Engineer: The target is an ANR family transcriptional regulator from Aeromonas.

Target sequence: MRKPFNPKGFAALSQRAIRHEENGEWLKGAQVWKLAIRAAKTSSEWFTANARRDFCLRNIPTVSTTQQEAV

Starting nanobody, numbered sequentially: QVQLVESGGGLVQPGGSLRLSCAASGSISSFNAVGWYRQAPGEQRESVASMNASGITLYADSVKGRFTISRDNAKNTVALQMNSLKPEDTAVYYCHAIRLRPAGETAYWGQGTQVTVSS

Backbone model:
Amino acid sequence: MRKPFNPKGFAALSQRAIRHEENGEWLKGAQVWKLAIRAAKTSSEWFTANARRDFCLRNIPTVSTTQQEAV
Amino acid sequence: QVQLVESGGGLVQPGGSLRLSCAASGSISSFNAVGWYRQAPGEQRESVASMNASGITLYADSVKGRFTISRDNAKNTVALQMNSLKPEDTAVYYCHAIRLRPAGETAYWGQGTQVTVSS
């Protein structure tokens, strides 16, 4: 049996956030990881999303940091 | 290379306490997250407690209020204080850490330490 696709589920959100990371879109990645945290159903999923959101926030370049304070 | 070594496991009666410690061979401040997983025979390994680089802690619902994760960057250790232990907490406990890179990660695991909660 196969789970239905859920674009608001953890798997879909984490894939979206990873694509933002691949493209260097750190603010967007952090925003999507925040959604993934809310969608997490296991402590392992919560662990991953929290760690990756923090990672994204830390990768936002300093010269454009006025946006970083809003996330 | 990074090595994680757990200690502090053992046999304890229900309601008792244990403190697990995990020593890292490298600086634990370089990890994006550290924590503890556990695995009982025939079950999937589950995250029990974790702390990310910003100090945010997470706990499995089954251990909230009973377990406390902490870290000491100067000693390169991560600890798990386990209070009010139950037979259901019986498992091998693993220290775990990750380093993150864009779209990637490296995971590190300790060898595990047995915790047995039984009369």
């Amino acid at each position: 049996m196969r789970k239905p696709f859920n674009p608001k589920g953890f798997a879909a959100l984490s894939q979206r956030a990873i694509r933002h990371e691949e493209n260097g879109e750190w603010l967007k990645g952090a925003q999507v990881w925040k959604l993934a945290i809310r969608a997490a159903k296991t402590s392992s999923e919560w662990f991953t999303a929290n760690a990756r959101r923090d990672f994204c926030l830390r990768n936002i370049p300093t010269v454009s940091t006025t946006q970083q304070e809003a996330v | 290379q990074v090595q994680l070594v757990e200690s502090g496991g053992g046999l304890v009666q229900p309601g008792g306490s244990l403190r697990l410690s995990c020593a890292a061979s490298g600086s634990i401040s370089s990890f994006n997250a550290v924590g503890w997983y556990r695995q009982a025979p025939g079950e999937q390994r589950e995250s029990v407690a974790s702390m990310n680089a910003s100090g945010i802690t997470l706990y499995a619902d089954s251990v909230k209020g009973r377990f406390t994760i902490s870290r000491d960057n100067a000693k390169n250790t991560v600890a798990l204080q386990m209070n009010s232990l139950k037979p259901e907490d019986t498992a091998v406990y693993y220290c775990h850490a990750i380093r993150l890179r864009p779209a990637g990660e490296t995971a590190y695991w300790g060898q595990g330490t047995q915790v047995t909660v039984s009369s």

All structures, and all judgments of whether binding rises, falls or holds, are computed rather than measured.

The binder's Leu100, in CDR3, rests against target Ala51, Arg52 and Phe55. Does the Leu100→Ile mutant hold on as well as the starting design?

Analyst: No, it is predicted to hold less well. Ile keeps those partners, but the neighboring loop loses contact with target Glu21, Glu22 and Trp26, despite gains elsewhere. Branching nearer the backbone may unsettle CDR3.

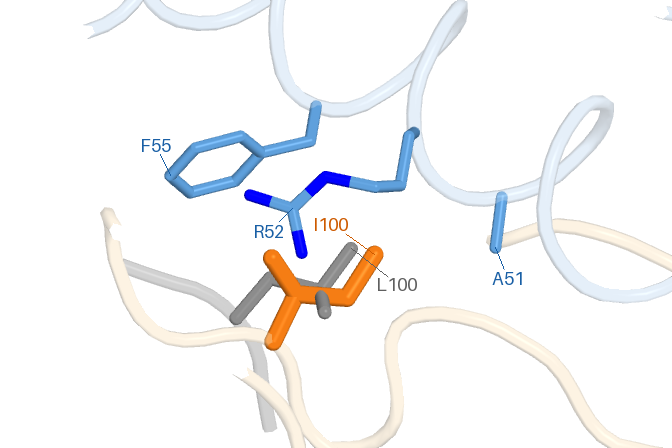
Leu100→Ile beside target Ala51, Arg52 and Phe55, with the old side chain gray, the new one orange and target residues blue. Only one of the repeated predictions is pictured each time, with dashes for its possible hydrogen bonds; only those that persist from model to model count as bonds in the text.

Engineer: In CDR3, Gly104 makes a backbone hydrogen bond to target Arg52. What is the net effect of Gly104→Ser?

Analyst: A predicted gain, so Ser104 is carried forward. The same bond remains, with no new contact to explain the improvement. Serine may make the loop less floppy.

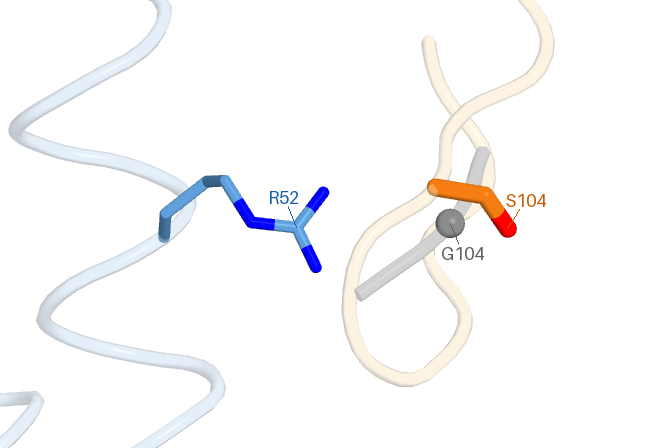
Gly104→Ser beside target Arg52.

Engineer: Also in CDR3, Ile98 touches target Phe47, and Pro102 touches target Trp26 and Phe55. True or false: Ile98→Leu/Pro102→Asn binds less tightly than the best design so far.

Analyst: True, much less tightly in the prediction. Leu98 still meets Phe47. Asn102 keeps Trp26 and hydrogen-bonds to the backbone of target Glu21, but leaves Phe55. Losing proline's rigid, nonpolar ring could be costly, though either mutation may be responsible.

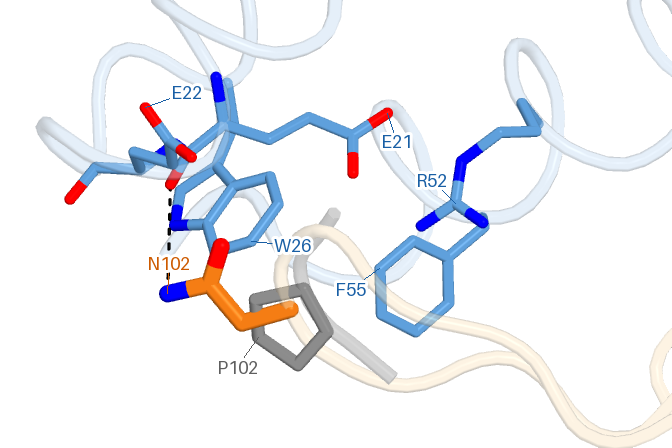
Pro102→Asn near target Glu21, Trp26 and Phe55.

Engineer: Ser54, in CDR2, hydrogen-bonds to target Asp54 and Arg58. I only have budget for improvements. Does Ser54→Asn qualify?

Analyst: It doesn't; predicted binding goes down. Asn bonds to the same partners, so the contacts don't explain the loss. The shorter serine may simply fit more comfortably.

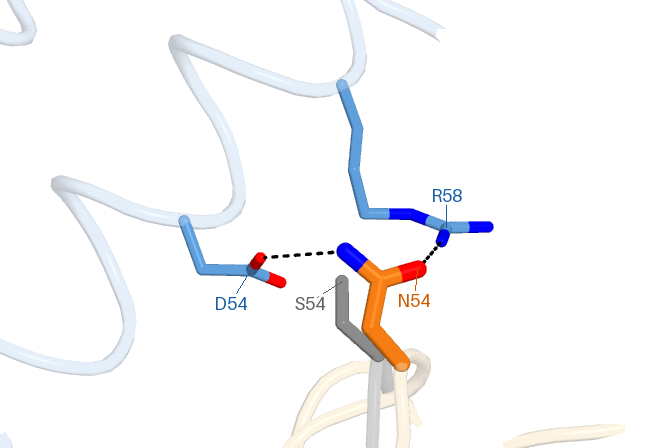
Ser54→Asn beside target Asp54 and Arg58.

Engineer: Back to Ile98, which leans on target Phe47. Can I order Ile98→Tyr without worrying about losing binding?

Analyst: No, binding is expected to drop sharply. The mutant has no reliable modelled placement, so its contacts are unknown. A large aromatic ring may not fit beside Phe47.

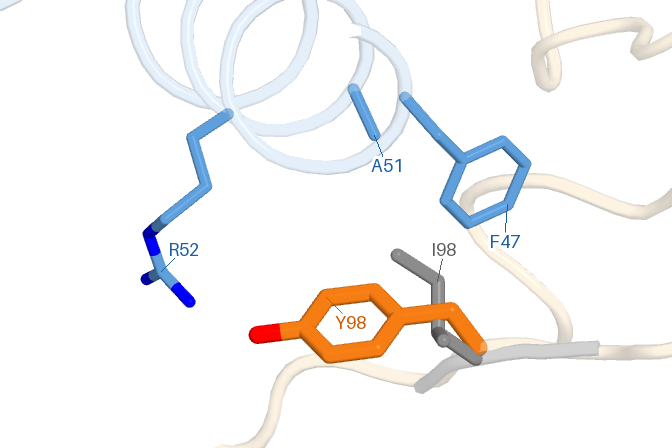
Ile98→Tyr laid onto the earlier design's pose, near target Phe47, Ala51 and Arg52.

Engineer: Tyr59 in CDR2 grazes target Trp46. Ala103 in CDR3 touches target Glu22 and makes a backbone hydrogen bond to target Glu21. Does Tyr59→Leu/Ala103→Gly hold on as well?

Analyst: Yes, and even better by prediction, so both mutations stay. Leu59 has no lasting contact, and Gly103 keeps only the Glu21 bond. The binder shifts: its Asn52 reaches target Phe47, its Ile56 meets target Trp46 and Asn50, and its Ser47 leaves target Ser43. Smaller residues may allow better seating, but neither can be credited alone.

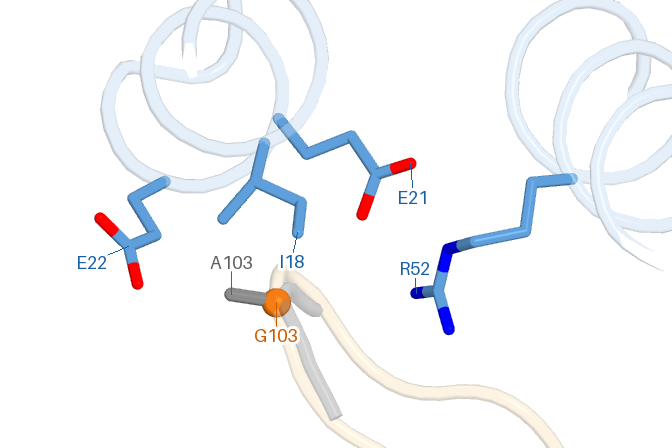
Ala103→Gly near target Glu21 and Glu22.

Engineer: The binder's Asn52, in CDR2, now sits against target Phe47 and Ala51. What does Asn52→Tyr do overall?

Analyst: It gives a net loss in predicted binding. Tyr contacts target Asn50, Ala51 and Asp54, while the binder moves and its Ile56 loses target Trp46 and Asn50. The ring may be too bulky here.

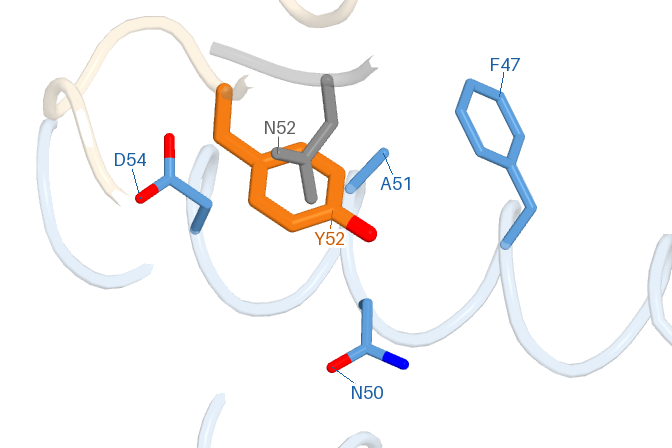
Asn52→Tyr among target Phe47, Asn50, Ala51 and Asp54.

Engineer: Ser54 hydrogen-bonds to target Asp54, and Pro102 lies against target Glu21 and Trp26. True or false: Ser54→Thr/Pro102→Leu weakens binding.

Analyst: True, and the predicted loss is large. No dependable arrangement of the complex emerges. Threonine could crowd the hydrogen bond, or leucine could loosen the CDR3 turn; these effects can't be separated.

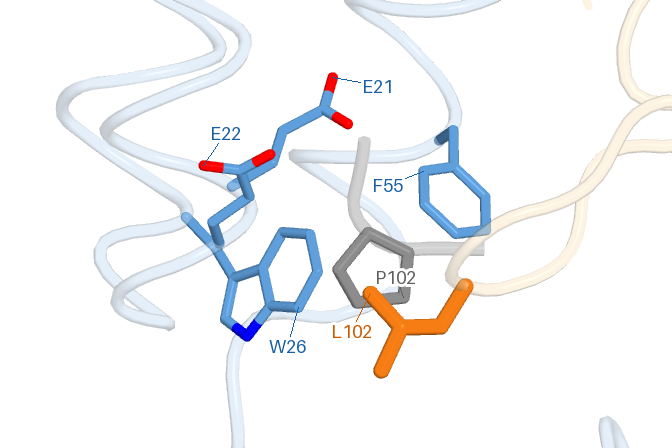
Pro102→Leu near target Glu21, Glu22, Trp26 and Phe55.

Engineer: Ser50, in CDR2, nestles against target Phe47. Does Ser50→Gly earn a place in my budget?

Analyst: No, modelled binding falls. Glycine hardly reaches Phe47, and the binder's Asn52 loses that ring too. Removing the side chain probably leaves a gap.

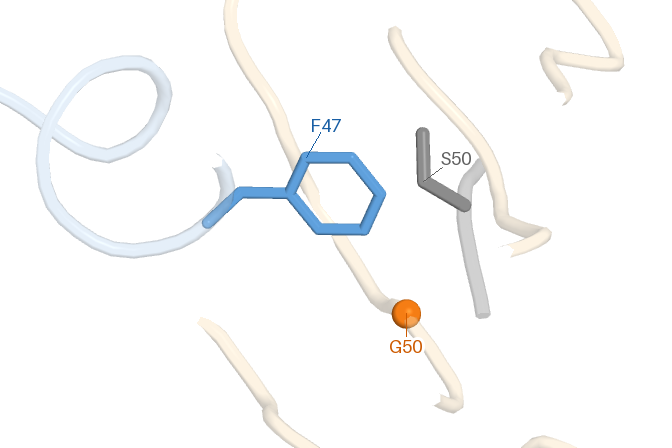
Ser50→Gly beside target Phe47.

Engineer: Arg101, in CDR3, bonds through its backbone to target Arg52, while Pro102 contacts target Glu21 and Trp26. Is Arg101→Ser/Pro102→Val safe to order?

Analyst: No, binding is predicted to drop. Ser101 keeps the backbone bond, but Val102 trades Trp26 for target Glu22, and the binder shifts. Proline's fit against Trp26 may matter, although the arginine's removal could contribute too.

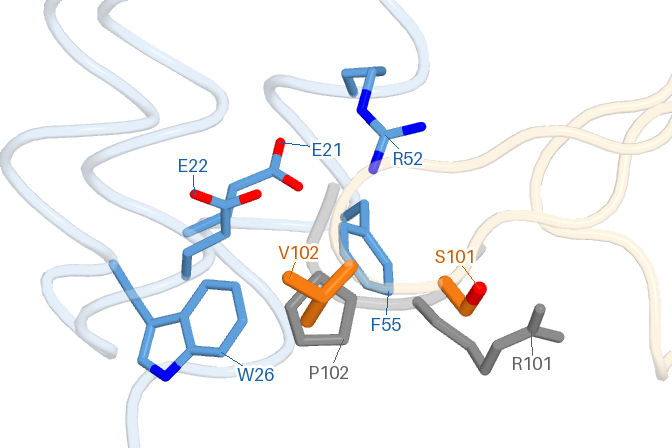
Arg101→Ser/Pro102→Val near target Glu21, Glu22, Trp26, Arg52 and Phe55.

Engineer: Take Arg101 alone, with its backbone bond to target Arg52. Does Arg101→Pro hold on as well as the best design so far?

Analyst: No, far less well in the prediction, and where it sits is uncertain. Proline lacks a backbone NH and restricts the chain's angles, so it may disrupt the loop shape that Arg52 recognizes.

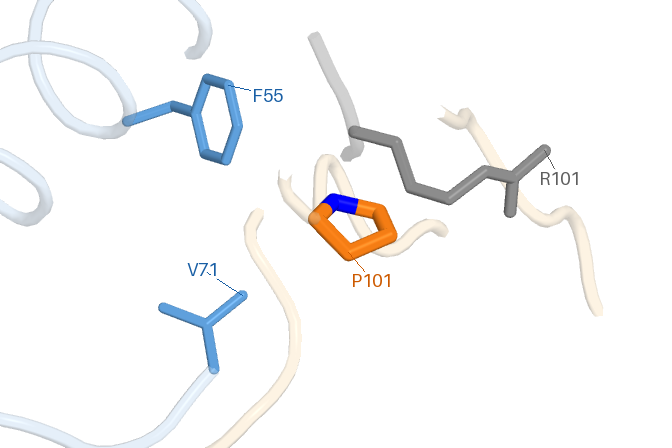
Arg101→Pro laid onto the earlier design's pose, with target Phe55 and Val71.

Engineer: Returning to Ser50, against target Phe47, what is the net effect of Ser50→Phe?

Analyst: A large predicted loss. The new ring touches target Trp46, Phe47 and Asn50, but the binder's Asn52 and Leu58 lose Phe47. It probably displaces its neighbors from a space suited to something small.

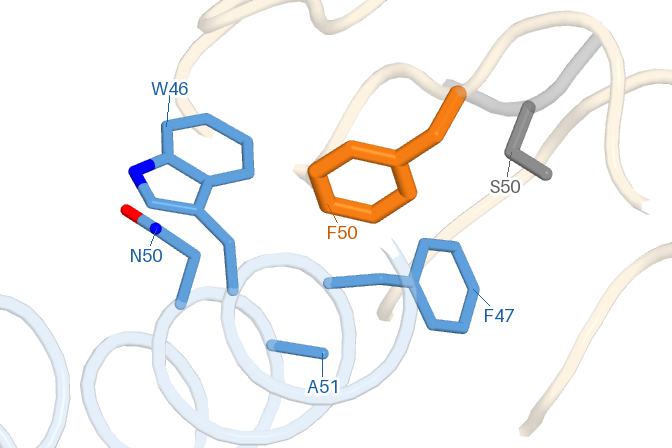
Ser50→Phe among target Trp46, Phe47, Asn50 and Ala51.

Engineer: Ala53, in CDR2, only brushes target Arg58. True or false: Ala53→Asp binds less tightly.

Analyst: True, as modelled, even though Asp forms a salt bridge with Arg58. The contacts don't account for that. The bridge may not repay the cost of stripping water from the charges, and the target's Asp54 is a possible source of repulsion.

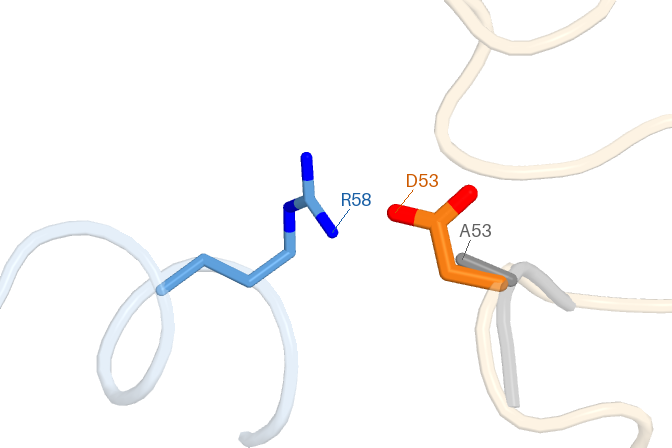
Ala53→Asp beside target Arg58.

Engineer: Leu58 in CDR2 touches target Ser43 and Phe47, and Leu100 touches target Arg52 and Phe55. Does Leu58→Ile/Leu100→Ala qualify as an improvement?

Analyst: It doesn't; computed binding declines. The binder repositions, putting Ile58 against target Ile37, Trp46 and Asn50, and CDR1 against target Arg58. Ala100 keeps only Phe55. Lost packing at position 100 is a plausible cause, though it isn't isolated.

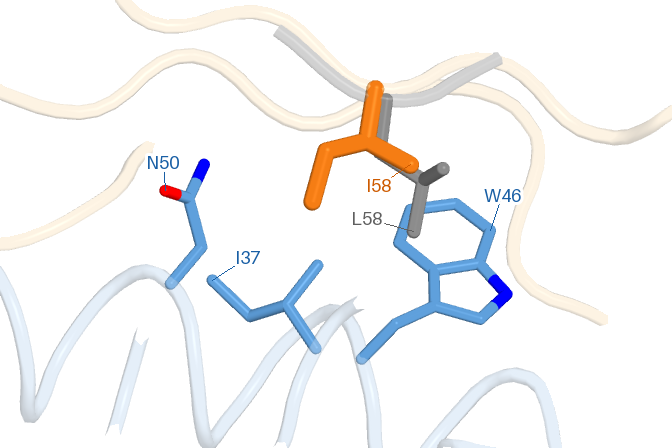
Leu58→Ile with the old binder laid onto the new pose, near target Ile37, Trp46 and Asn50.

Engineer: The binder's Asn52 still contacts target Phe47 and Ala51. Can I order Asn52→Leu without risking binding?

Analyst: Yes, predicted binding improves, and Leu52 is kept. It lies against target Ala51 and Asp54. In the framework, Tyr37 gains a hydrogen bond to target Ser44 and Ser47 regains target Ser43, although the binder's Ile56 loses its contacts. Leucine probably offers nonpolar packing without tyrosine's bulk.

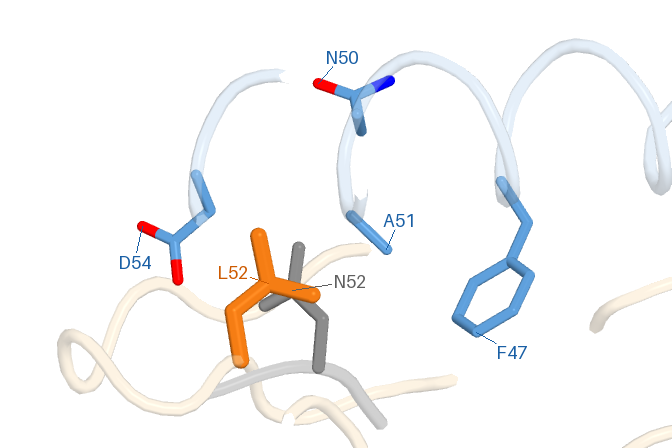
Asn52→Leu among target Phe47, Asn50, Ala51 and Asp54.

Engineer: Asn32, in CDR1, skims target Asp54 and Phe55, and Leu59 skims target Trp46. Does Asn32→Trp/Leu59→Tyr hold on as well?

Analyst: No, its predicted grip is much weaker. Trp32 settles against target Phe55 and Arg58, Tyr59 remains marginal, and the binder's Tyr37 loses its bond to target Ser44. Tryptophan may crowd the interface, but restoring Tyr59 could also cost something.

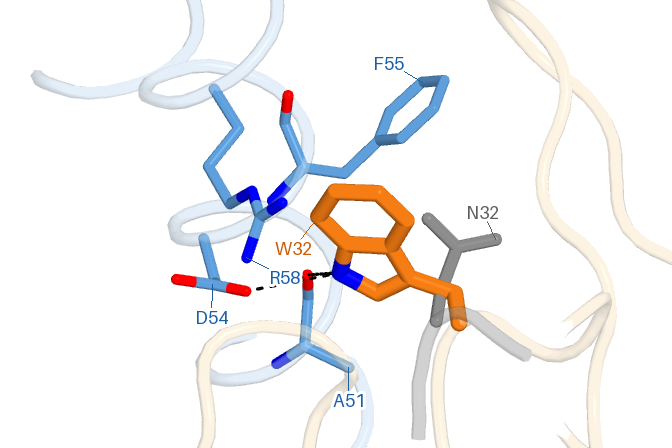
Asn32→Trp near target Ala51, Asp54, Phe55 and Arg58.

Engineer: Ser54 bonds to target Asp54 through both side chain and backbone, and Gly103 bonds through its backbone to target Glu21. What is the net effect of Ser54→Ile/Gly103→Asp?

Analyst: A steep loss in predicted binding. Ile54 touches target Asp54 and Arg58 without hydrogen-bonding. Asp103 keeps the Glu21 bond but brings negative charge close to target Glu22. The binder's Tyr37 also loses its bond to target Ser44. Lost bonds and repulsion could both contribute.

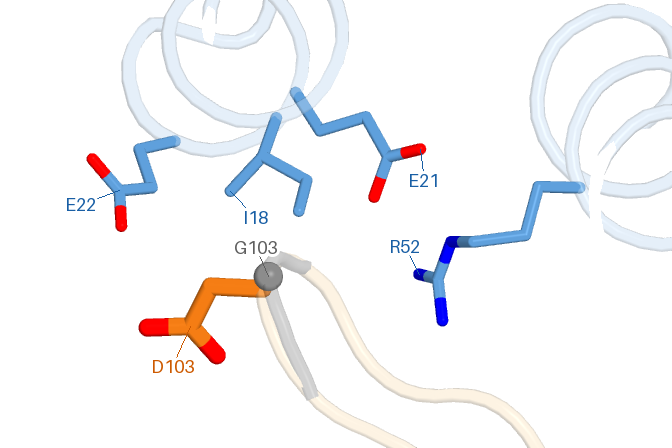
Gly103→Asp near target Glu21 and Glu22.

Engineer: Ser50 still rests on target Phe47. True or false: Ser50→Leu binds less tightly than the best design so far.

Analyst: True, according to the prediction. Leucine reaches target Trp46 as well as Phe47, but the bond from binder Tyr37 to target Ser44 disappears. With glycine and phenylalanine also losing, serine seems about the size this space accepts.

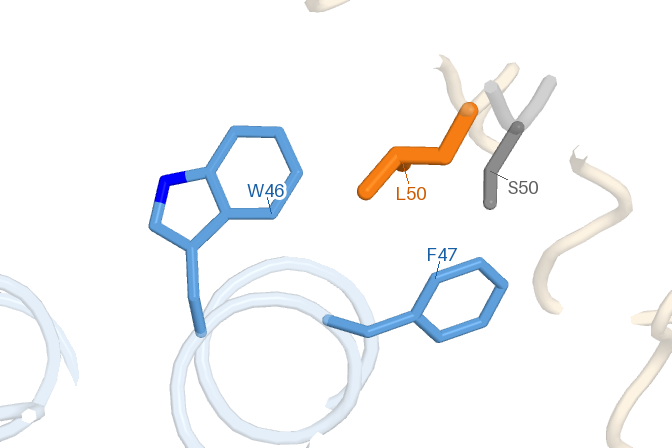
Ser50→Leu beside target Trp46 and Phe47.

Engineer: Ser104 makes a backbone hydrogen bond to target Arg52. Is Ser104→Gln worth my budget for improvements?

Analyst: No, predicted binding is about flat, so serine stays. Glutamine preserves the bond. Since both fare better than glycine apparently does, having a side chain may matter more than its length.

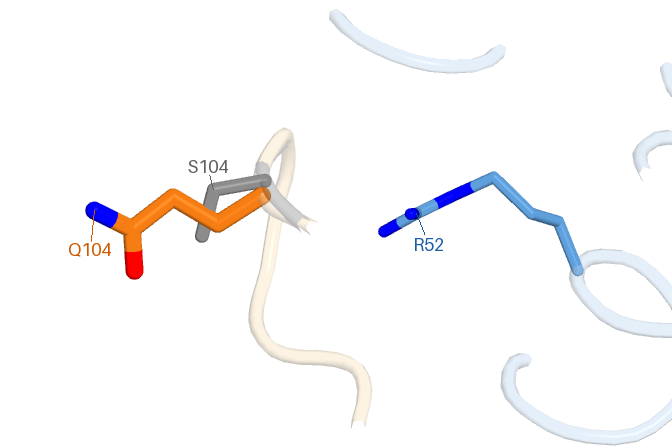
Ser104→Gln beside target Arg52.

Engineer: Which design comes out best overall?

Analyst: The one carrying Asn52→Leu/Tyr59→Leu/Ala103→Gly/Gly104→Ser. It is predicted to bind far better than the start, with a confidently modelled interface.

Final sequence: QVQLVESGGGLVQPGGSLRLSCAASGSISSFNAVGWYRQAPGEQRESVASMLASGITLLADSVKGRFTISRDNAKNTVALQMNSLKPEDTAVYYCHAIRLRPGSETAYWGQGTQVTVSS

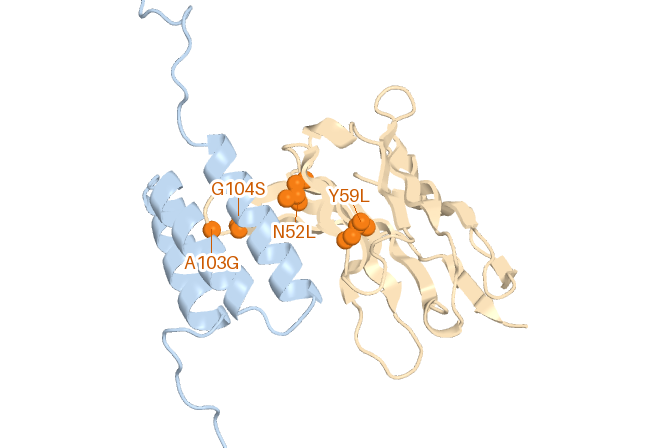
The whole final complex, with the target pale blue, the binder pale orange and side chains that differ from the start as orange spheres.

Engineer: What does this target want from a binder?

Analyst: The predictions favor a close fit around target Phe47, supplied by binder Ala33, Tyr37, Ser50, His96 and Ile98. Position 50 prefers small serine, and 98 isoleucine over tyrosine. Along the same helical face, they favor leucine at 52 against target Ala51 and Asp54, and at 100 against target Ala51, Arg52 and Phe55. Binder Leu58 covers target Trp46 and Asn50.

The favored polar contacts run from binder Ser54 to target Asp54, from framework Tyr37 and Ser47 to target Ser44 and Ser43, and from the CDR3 backbone to target Glu21 and Arg52. That loop does best with Pro102 against target Trp26 and Phe55, Gly103, and serine or glutamine at 104, though 102 and 103 were only changed alongside other positions.

The predictions argue against aromatic bulk at binder positions 50, 52 and 98, proline at 101, aspartate at 53 and, less certainly, negative charge near target Glu22. Extra contacts, even a salt bridge, do not guarantee better predicted binding.